Mutating a nanobody against a bacterial EthD domain-containing protein

The target is a bacterial EthD domain-containing protein, or possibly one domain of it: MVKAILGYDIAPGVSFEQFEKWFREIHIPDLSKIPGLKKFVINTVEDIVRPDVKTKFFRIAELHYESMEAFLKAKKWREENPFPEERSPKGRTEFKFYVICETEEIEFRK

The starting design is a nanobody (VHH) of 117 residues: QLQLVESGGGLVQAGGSLRLSCTASGSIAMMGWFRQGPGKEREFVASIWGFSGRTYYVDSVKGRFTISRDNAKNTLYLQMNSLKSEDTAVYYCAAIVIKDIDFLFHWGKGTRVTVSS

Backbone model:
Amino acid sequence: MVKAILGYDIAPGVSFEQFEKWFREIHIPDLSKIPGLKKFVINTVEDIVRPDVKTKFFRIAELHYESMEAFLKAKKWREENPFPEERSPKGRTEFKFYVICETEEIEFRK
Amino acid sequence: QLQLVESGGGLVQAGGSLRLSCTASGSIAMMGWFRQGPGKEREFVASIWGFSGRTYYVDSVKGRFTISRDNAKNTLYLQMNSLKSEDTAVYYCAAIVIKDIDFLFHWGKGTRVTVSS
Repeated sequence: MVKAILGYDIAPGVSFEQFEKWFREIHIPDLSKIPGLKKFVINTVEDIVRPDVKTKFFRIAELHYESMEAFLKAKKWREENPFPEERSPKGRTEFKFYVICETEEIEFRK
Repeated sequence: QLQLVESGGGLVQAGGSLRLSCTASGSIAMMGWFRQGPGKEREFVASIWGFSGRTYYVDSVKGRFTISRDNAKNTLYLQMNSLKSEDTAVYYCAAIVIKDIDFLFHWGKGTRVTVSS
């Protein structure tokens, strides 16, 4: 499994209400069109417990792809089928970090 | 600007070997090879990540193809052994560059590999 993991904040001049309306009504539906994107996880950051961390972000997004092949096919599809700029995160989000991970889940016995 | 320059394609008999090269300029998160056979869509072959060095292969080439990268030369290689007629394709070097929120693919011009029986 491959994950894209992104930390982000709301862009200056955008209210939380404006952001949420766009996010729920436009952005999530557009993400659902991406082939090979299996799951979208939204993590609300409640605290950053390392006092030496200067970078602020209010959410961490996780985009789950079934495989590296699925991830690369999704990126190719996005290049061939760009979403209109007025629907995009541009001007609404400030991305703080972005990593691509190969993920292993280890289940512990209850 | 990112530029990808491929070489090493050609005509080879089944069971033979070829080595493809791709030289890139600039900072790159991931490099890989895709191929497009006659009348087919471009498909993933192999990739290597710049930070981890981890490699990935499509099942049909596992054990026959080896991807590697020379970071000092910013050069990607694909060693292709035990070639089969179904490996006949145009092979494309690809790189992912991080830009804002979009990951852009960059493609080379391609190099033709023809495997004859």

All structures and outcomes here are computed rather than measured, and each change in binding reflects how a structure prediction model rates that variant's interface. The model finds no reliable way to seat the starting design on the target.

Each mutant is made from, and compared with, the best design so far, called the baseline. Residues are numbered sequentially along each chain, without an antibody numbering scheme. Mutations are always in the nanobody, whose binding loops are CDR1, CDR2 and CDR3.

1. R54G removes a long, positively charged side chain from CDR2, whose contacts in the starting design are unknown. The mutant outperforms the start in silico and becomes the baseline. The nanobody now has a defined position, although G54 makes no consistent contact with the target. Any benefit is probably indirect, perhaps because flexible glycine suits this version of the loop.

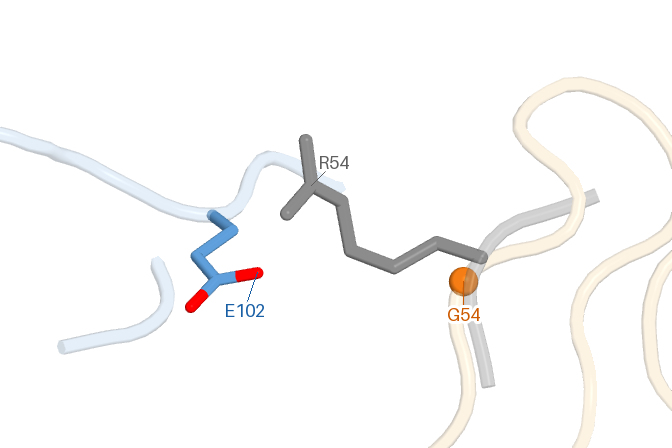
R54G is shown near target E102, with the old side chain in gray, the new residue in orange and the target's residues in blue. Each close-up shows one of several predicted models, with close polar atoms joined by dashes; a bond that most other predictions lack is treated as absent in the text.

2. I96D puts a negative charge near the start of CDR3, where isoleucine only grazes target L72. The mutation is predicted to impair binding severely, and the model can no longer place the nanobody with confidence. So light a contact hardly explains the loss. Isoleucine may support the loop's shape, or aspartate may be costly to shield from water beside a nonpolar surface.

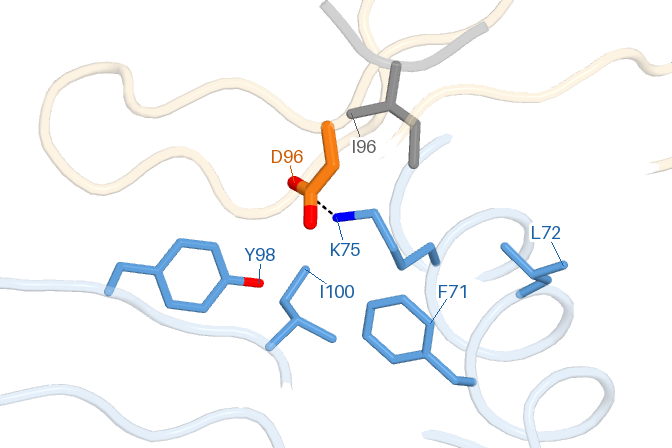
I96D is shown with target F71, L72, K75, Y98 and I100.

3. F103L exchanges an aromatic ring in CDR3 for a smaller, branched side chain. F103 rests against target K75, on a helix, and Y98 and I100, on a strand, while its backbone hydrogen-bonds to K75. This mutant underperforms the baseline in silico, and its position on the target is uncertain. Leucine is still hydrophobic, but probably lacks the reach and flat face to span helix and strand.

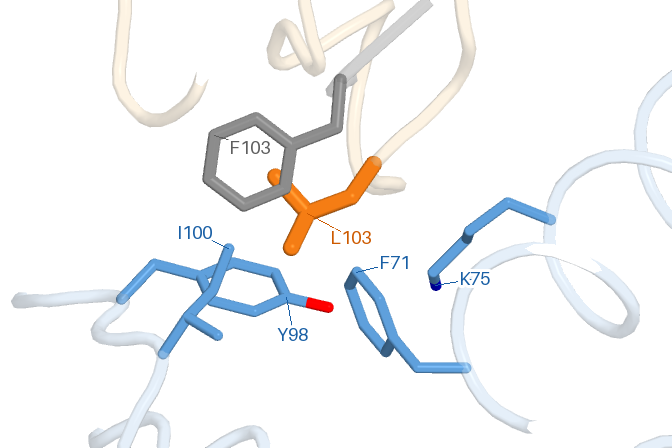
F103L is shown with target F71, K75, Y98 and I100.

4. G50V/F51I/G54R changes three CDR2 residues, none of which touches the target consistently. Together the mutations are predicted to impair binding, and no dependable complex emerges. Restoring arginine undoes the first mutation and may contribute, but its effect cannot be separated from those of the other two.

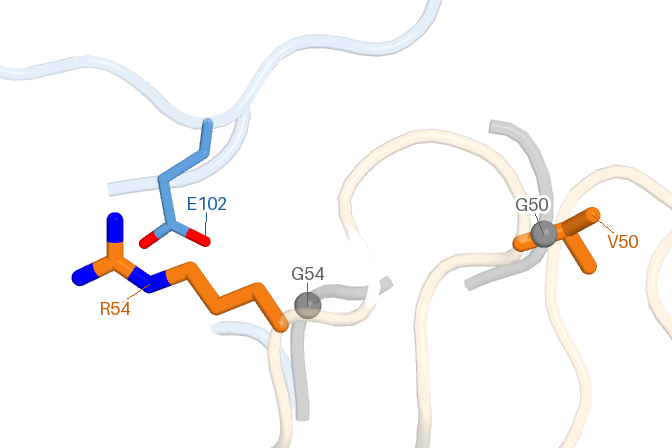
G54R and G50V are shown with target E102.

5. Y56L replaces a tyrosine just beyond CDR2 that lies against target M68 and E102 and hydrogen-bonds to E102. In silico, the mutant underperforms. Its placement is too uncertain to give contacts, but leucine has neither a ring nor a side-chain hydrogen-bond donor. Either could matter where a nonpolar methionine adjoins a charged glutamate.

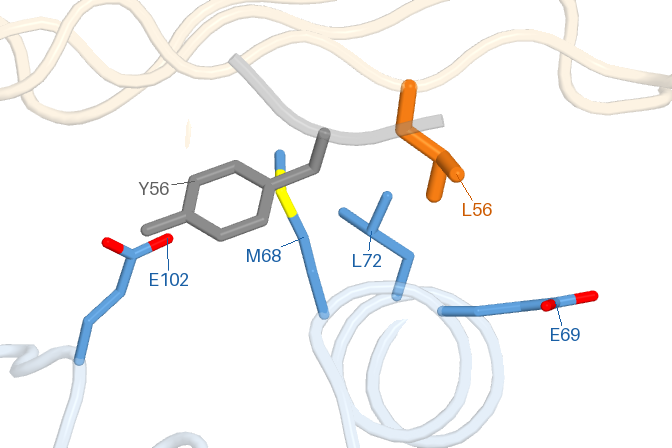
Y56L is shown with target M68, E69, L72 and E102.

6. F103Y adds a hydroxyl to the ring that sits against target K75, Y98 and I100. The addition is predicted to impair binding, and the nanobody loses its well-defined position. Aromatic character alone seems insufficient here. A hydroxyl needs both room and a hydrogen-bond partner, and this spot may fail to supply them.

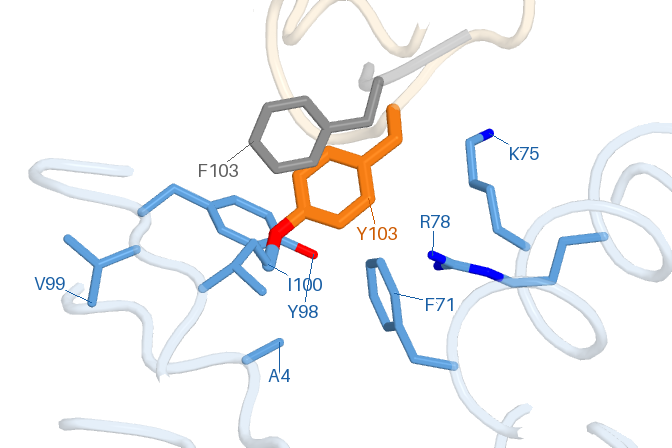
F103Y is shown among target residues including F71, K75, R78, Y98 and I100.

7. W49Y/Y56L alters two aromatic residues that both contact target M68. W49, in CDR2, also meets target F71 and I100, while Y56 hydrogen-bonds to target E102. The double mutant underperforms by a wide margin in silico and cannot be placed reliably. It fares worse than Y56L alone, which suggests that shrinking the tryptophan carries its own cost.

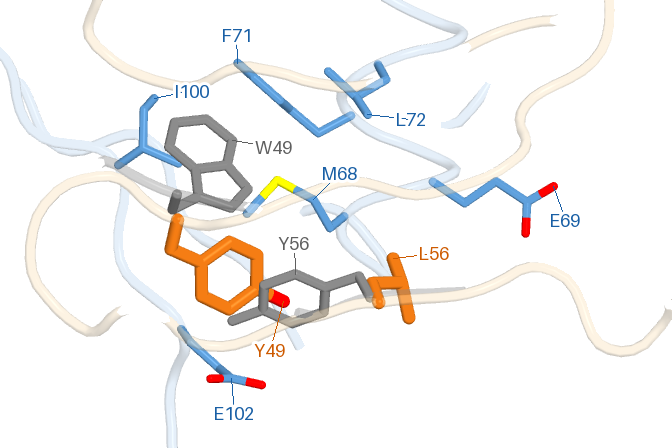
W49Y and Y56L are shown with target M68, E69, F71, L72, I100 and E102.

8. W49F puts a single ring in place of the double ring that covers target M68, F71 and I100. The model predicts impaired binding and gives no trustworthy arrangement of the two proteins. Since phenylalanine is also aromatic and nonpolar, the likely shortfall is breadth, as tryptophan can cover more of this hydrophobic patch.

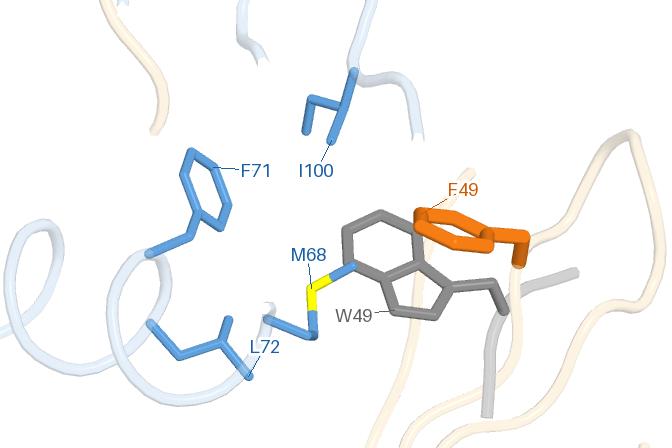
W49F is shown with target M68, F71, L72 and I100.

9. I101L/L104Q changes two CDR3 residues: I101 brushes target Y98, and L104 leans on target E79. The pair underperforms in silico, leaving the binding position unresolved. Leucine moves a branch point and glutamine makes a nonpolar position polar, so either might disturb the loop's fit.

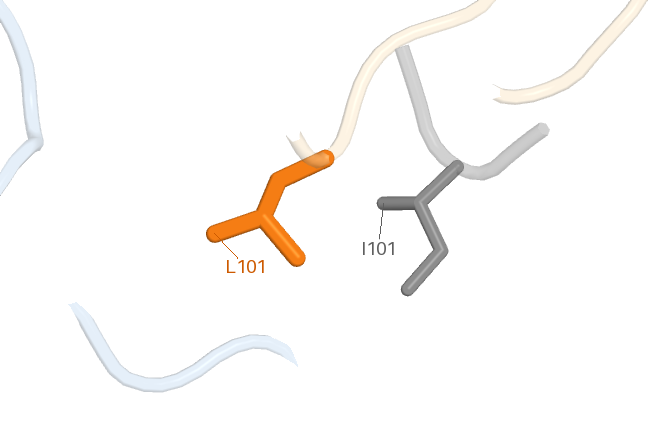
I101L is shown with the mutant laid onto the earlier design's pose, and no target residue is close enough to draw.

10. I101L/D102W combines the same leucine with a bulky ring in place of aspartate. In the baseline, I101 lightly touches target Y98, and D102 does the same with target K75. Binding is predicted to be impaired, and the new contacts cannot be read with confidence. Losing a negative charge near a lysine may hurt, though I101L, shared with the previous mutant, could also be responsible.

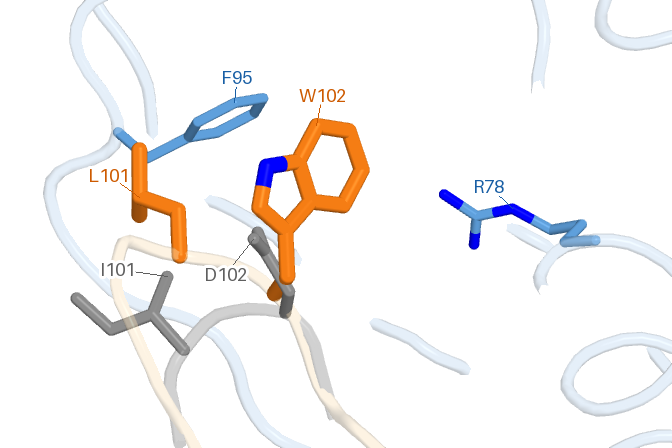
D102W and I101L are shown with target R78 and F95, with the mutant laid onto the earlier design's pose.

11. W49I substitutes a compact aliphatic side chain for the tryptophan against target M68, F71 and I100. This mutant underperforms greatly in silico and has no settled position. At this site tryptophan ranks above phenylalanine, and phenylalanine above isoleucine, as expected if the patch favors a broad, flat surface.

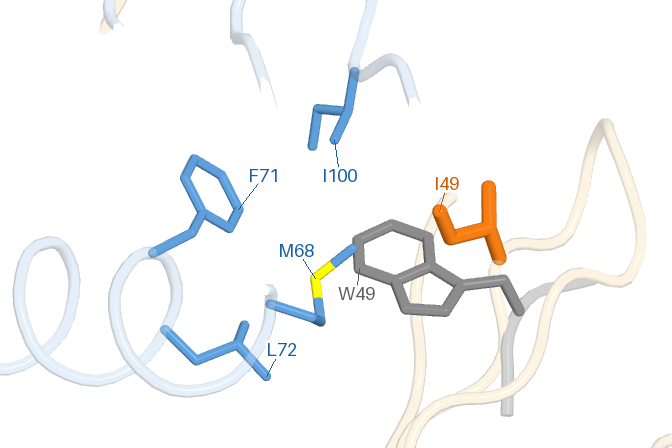
W49I is shown with target M68, F71, L72 and I100.

12. L104Y, made on a baseline that still carries only R54G, replaces the leucine resting on target E79. It is predicted to improve binding and is carried forward. Y104 makes only glancing contact with target K75 and E79, but nanobody D102 gains a salt bridge, a close pairing of opposite charges, with K75. The tyrosine may therefore help by adjusting how CDR3 lies along the helix.

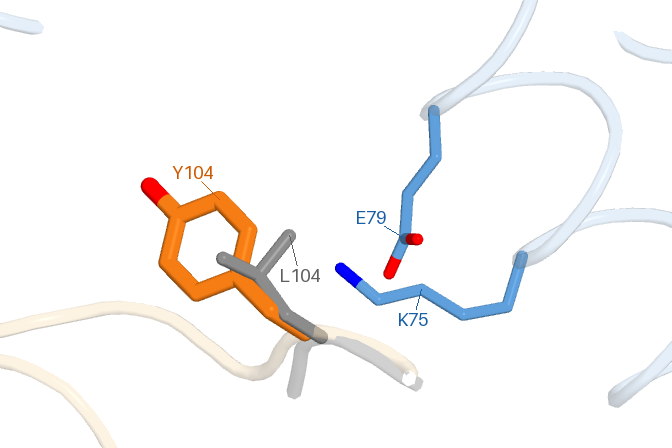
L104Y is shown with target K75 and E79.

13. F51I/Y104L changes F51, which has no lasting target contact, and removes the tyrosine that skims target K75 and E79. The mutant underperforms the new baseline in silico. I51 makes no regular contact either, and L104 returns to E79. Nanobody D102 loses its salt bridge to K75, and nanobody W107 leaves target K76. Reversing the previous gain could account for the result, so the effect of F51I is unclear.

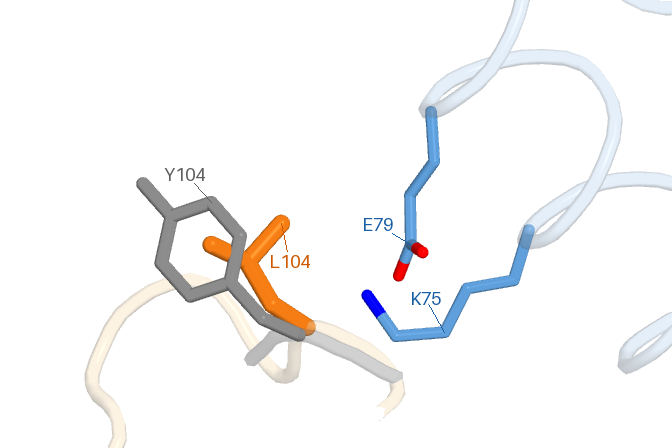
Y104L is shown with target K75 and E79.

14. A29D/Y56H/Y104L spans three regions. A29, in CDR1, has no consistent target contact, Y56 touches target M68 and E102, and Y104 grazes target K75 and E79. The combination outperforms the baseline in silico and replaces it. H56 keeps the contact with M68 and the hydrogen bond to E102, D29 does not engage the target, and L104 just reaches E79. Nanobody V58 parts from target E69, and target K75 loses both the D102 salt bridge and the F103 backbone hydrogen bond, so the contacts do not explain the gain. Histidine offers the polar ring that leucine lacked at position 56, but no single mutation can be credited.

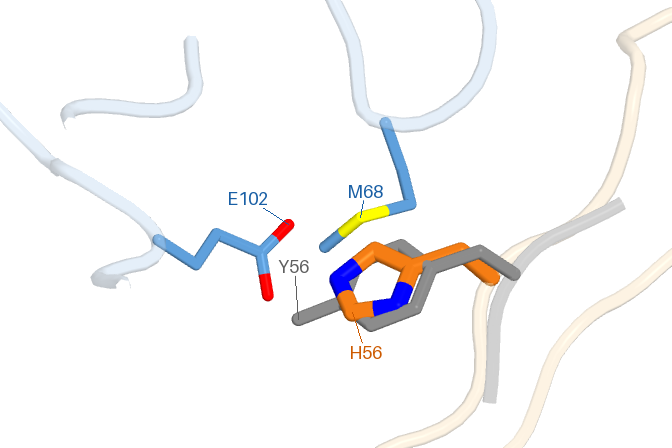
Y56H is shown with target M68 and E102.

15. F103R introduces a flexible, positively charged side chain where phenylalanine now nestles among target F71, K75, Y98 and I100. It is predicted to impair binding sharply. R103 makes only a backbone hydrogen bond to K75, nanobody W49 loses target I100, and nanobody I101 loses target F95 and Y98. New packing of nanobody H56, I96 and L104 against target E102, K75 and E79, respectively, does not compensate. A largely nonpolar pocket bordered by lysine probably disfavors arginine, loosening the neighboring contacts too.

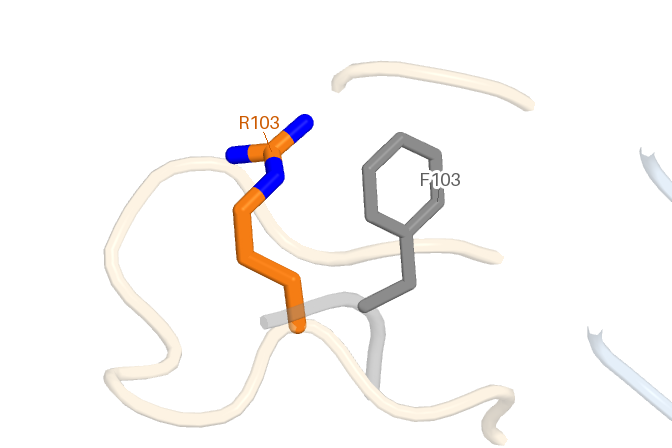
F103R is shown with the old binder laid onto the new pose, and no target residue is close enough to draw.

16. G50V/G54R gives side chains to two CDR2 glycines, neither in regular contact with the target. Predicted binding improves, and this mutant becomes the baseline. R54 forms a salt bridge with target E102, while V50 has no stable target contact. Nanobody M30 gains target M68, W49 loses target F71, and H56 gives up its hydrogen bond to E102. Arginine taking over the glutamate is a plausible cause, though valine may also shape the loop. The same pair underperforms in mutant 4, alongside F51I and without D29 or H56, so its value seems to depend on the surrounding sequence.

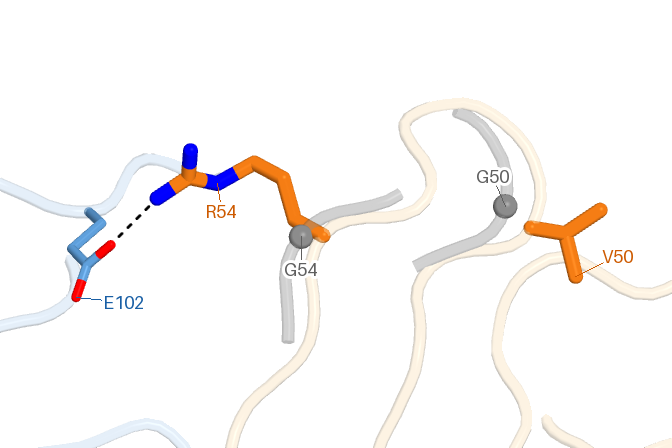
G54R and G50V are shown with target E102.

17. F103Y adds the hydroxyl in this newer background, where F103 contacts target F71, K75, Y98 and I100. The mutant underperforms in silico. Y103 stays against the helix residues F71 and K75 but loses the strand residues Y98 and I100. This supports the inference that a polar tip keeps the ring from settling between them.

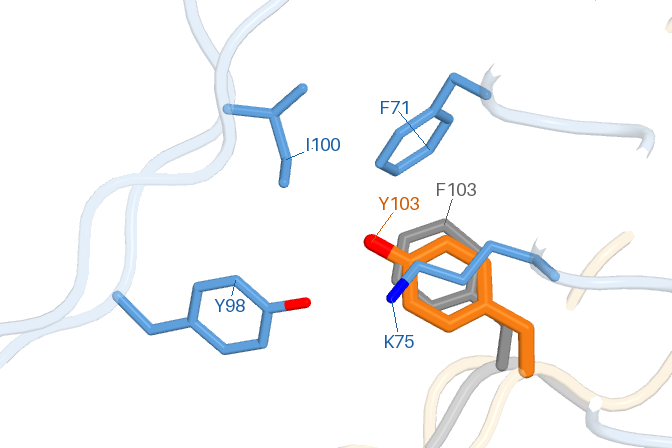
F103Y is shown with target F71, K75, Y98 and I100.

The best design overall is mutant 16: QLQLVESGGGLVQAGGSLRLSCTASGSIDMMGWFRQGPGKEREFVASIWVFSGRTHYVDSVKGRFTISRDNAKNTLYLQMNSLKSEDTAVYYCAAIVIKDIDFLFHWGKGTRVTVSS

It differs from the start by A29D/G50V/Y56H, since positions 54 and 104 have returned to their starting residues. It far outperforms the start in silico, and its interface is predicted with moderate confidence.

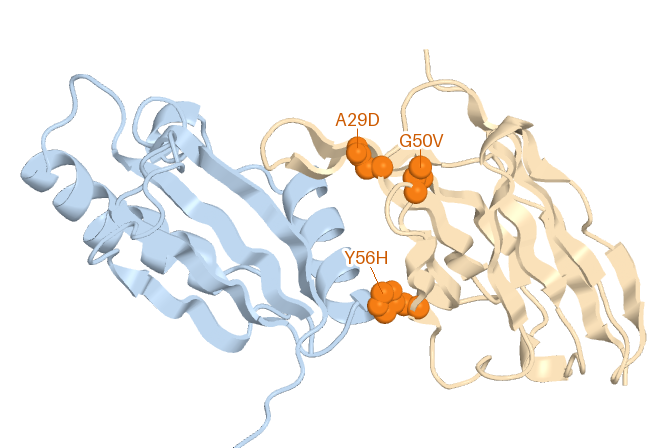
The whole final complex is shown with the target in pale blue, the nanobody in pale orange and the side chains that differ from the start as orange spheres.

Against this target, the predictions favor a binder that covers the nonpolar surface where helix residues M68, F71 and L72 meet strand residues F95, Y98 and I100. The clearest preferences are at nanobody positions 49 and 103. Position 49 favors a broad tryptophan against target M68 and I100, and position 103 favors phenylalanine bridging helix and strand. Around them, nanobody I101 contacts the strand residues, while M30, F44, F105 and W107 line the helix, although those four are never mutated here.

At the edge of the patch, the predictions favor a polar partner for target E102: a hydrogen bond from tyrosine or histidine at nanobody position 56 or, in a suitable loop, a salt bridge from R54. Position 104 accommodates leucine or tyrosine, with tyrosine ahead in the one direct comparison. The predictions argue against smaller side chains at 49, leucine at 56, aspartate at 96, and an aliphatic, hydroxyl-bearing or positively charged replacement at 103.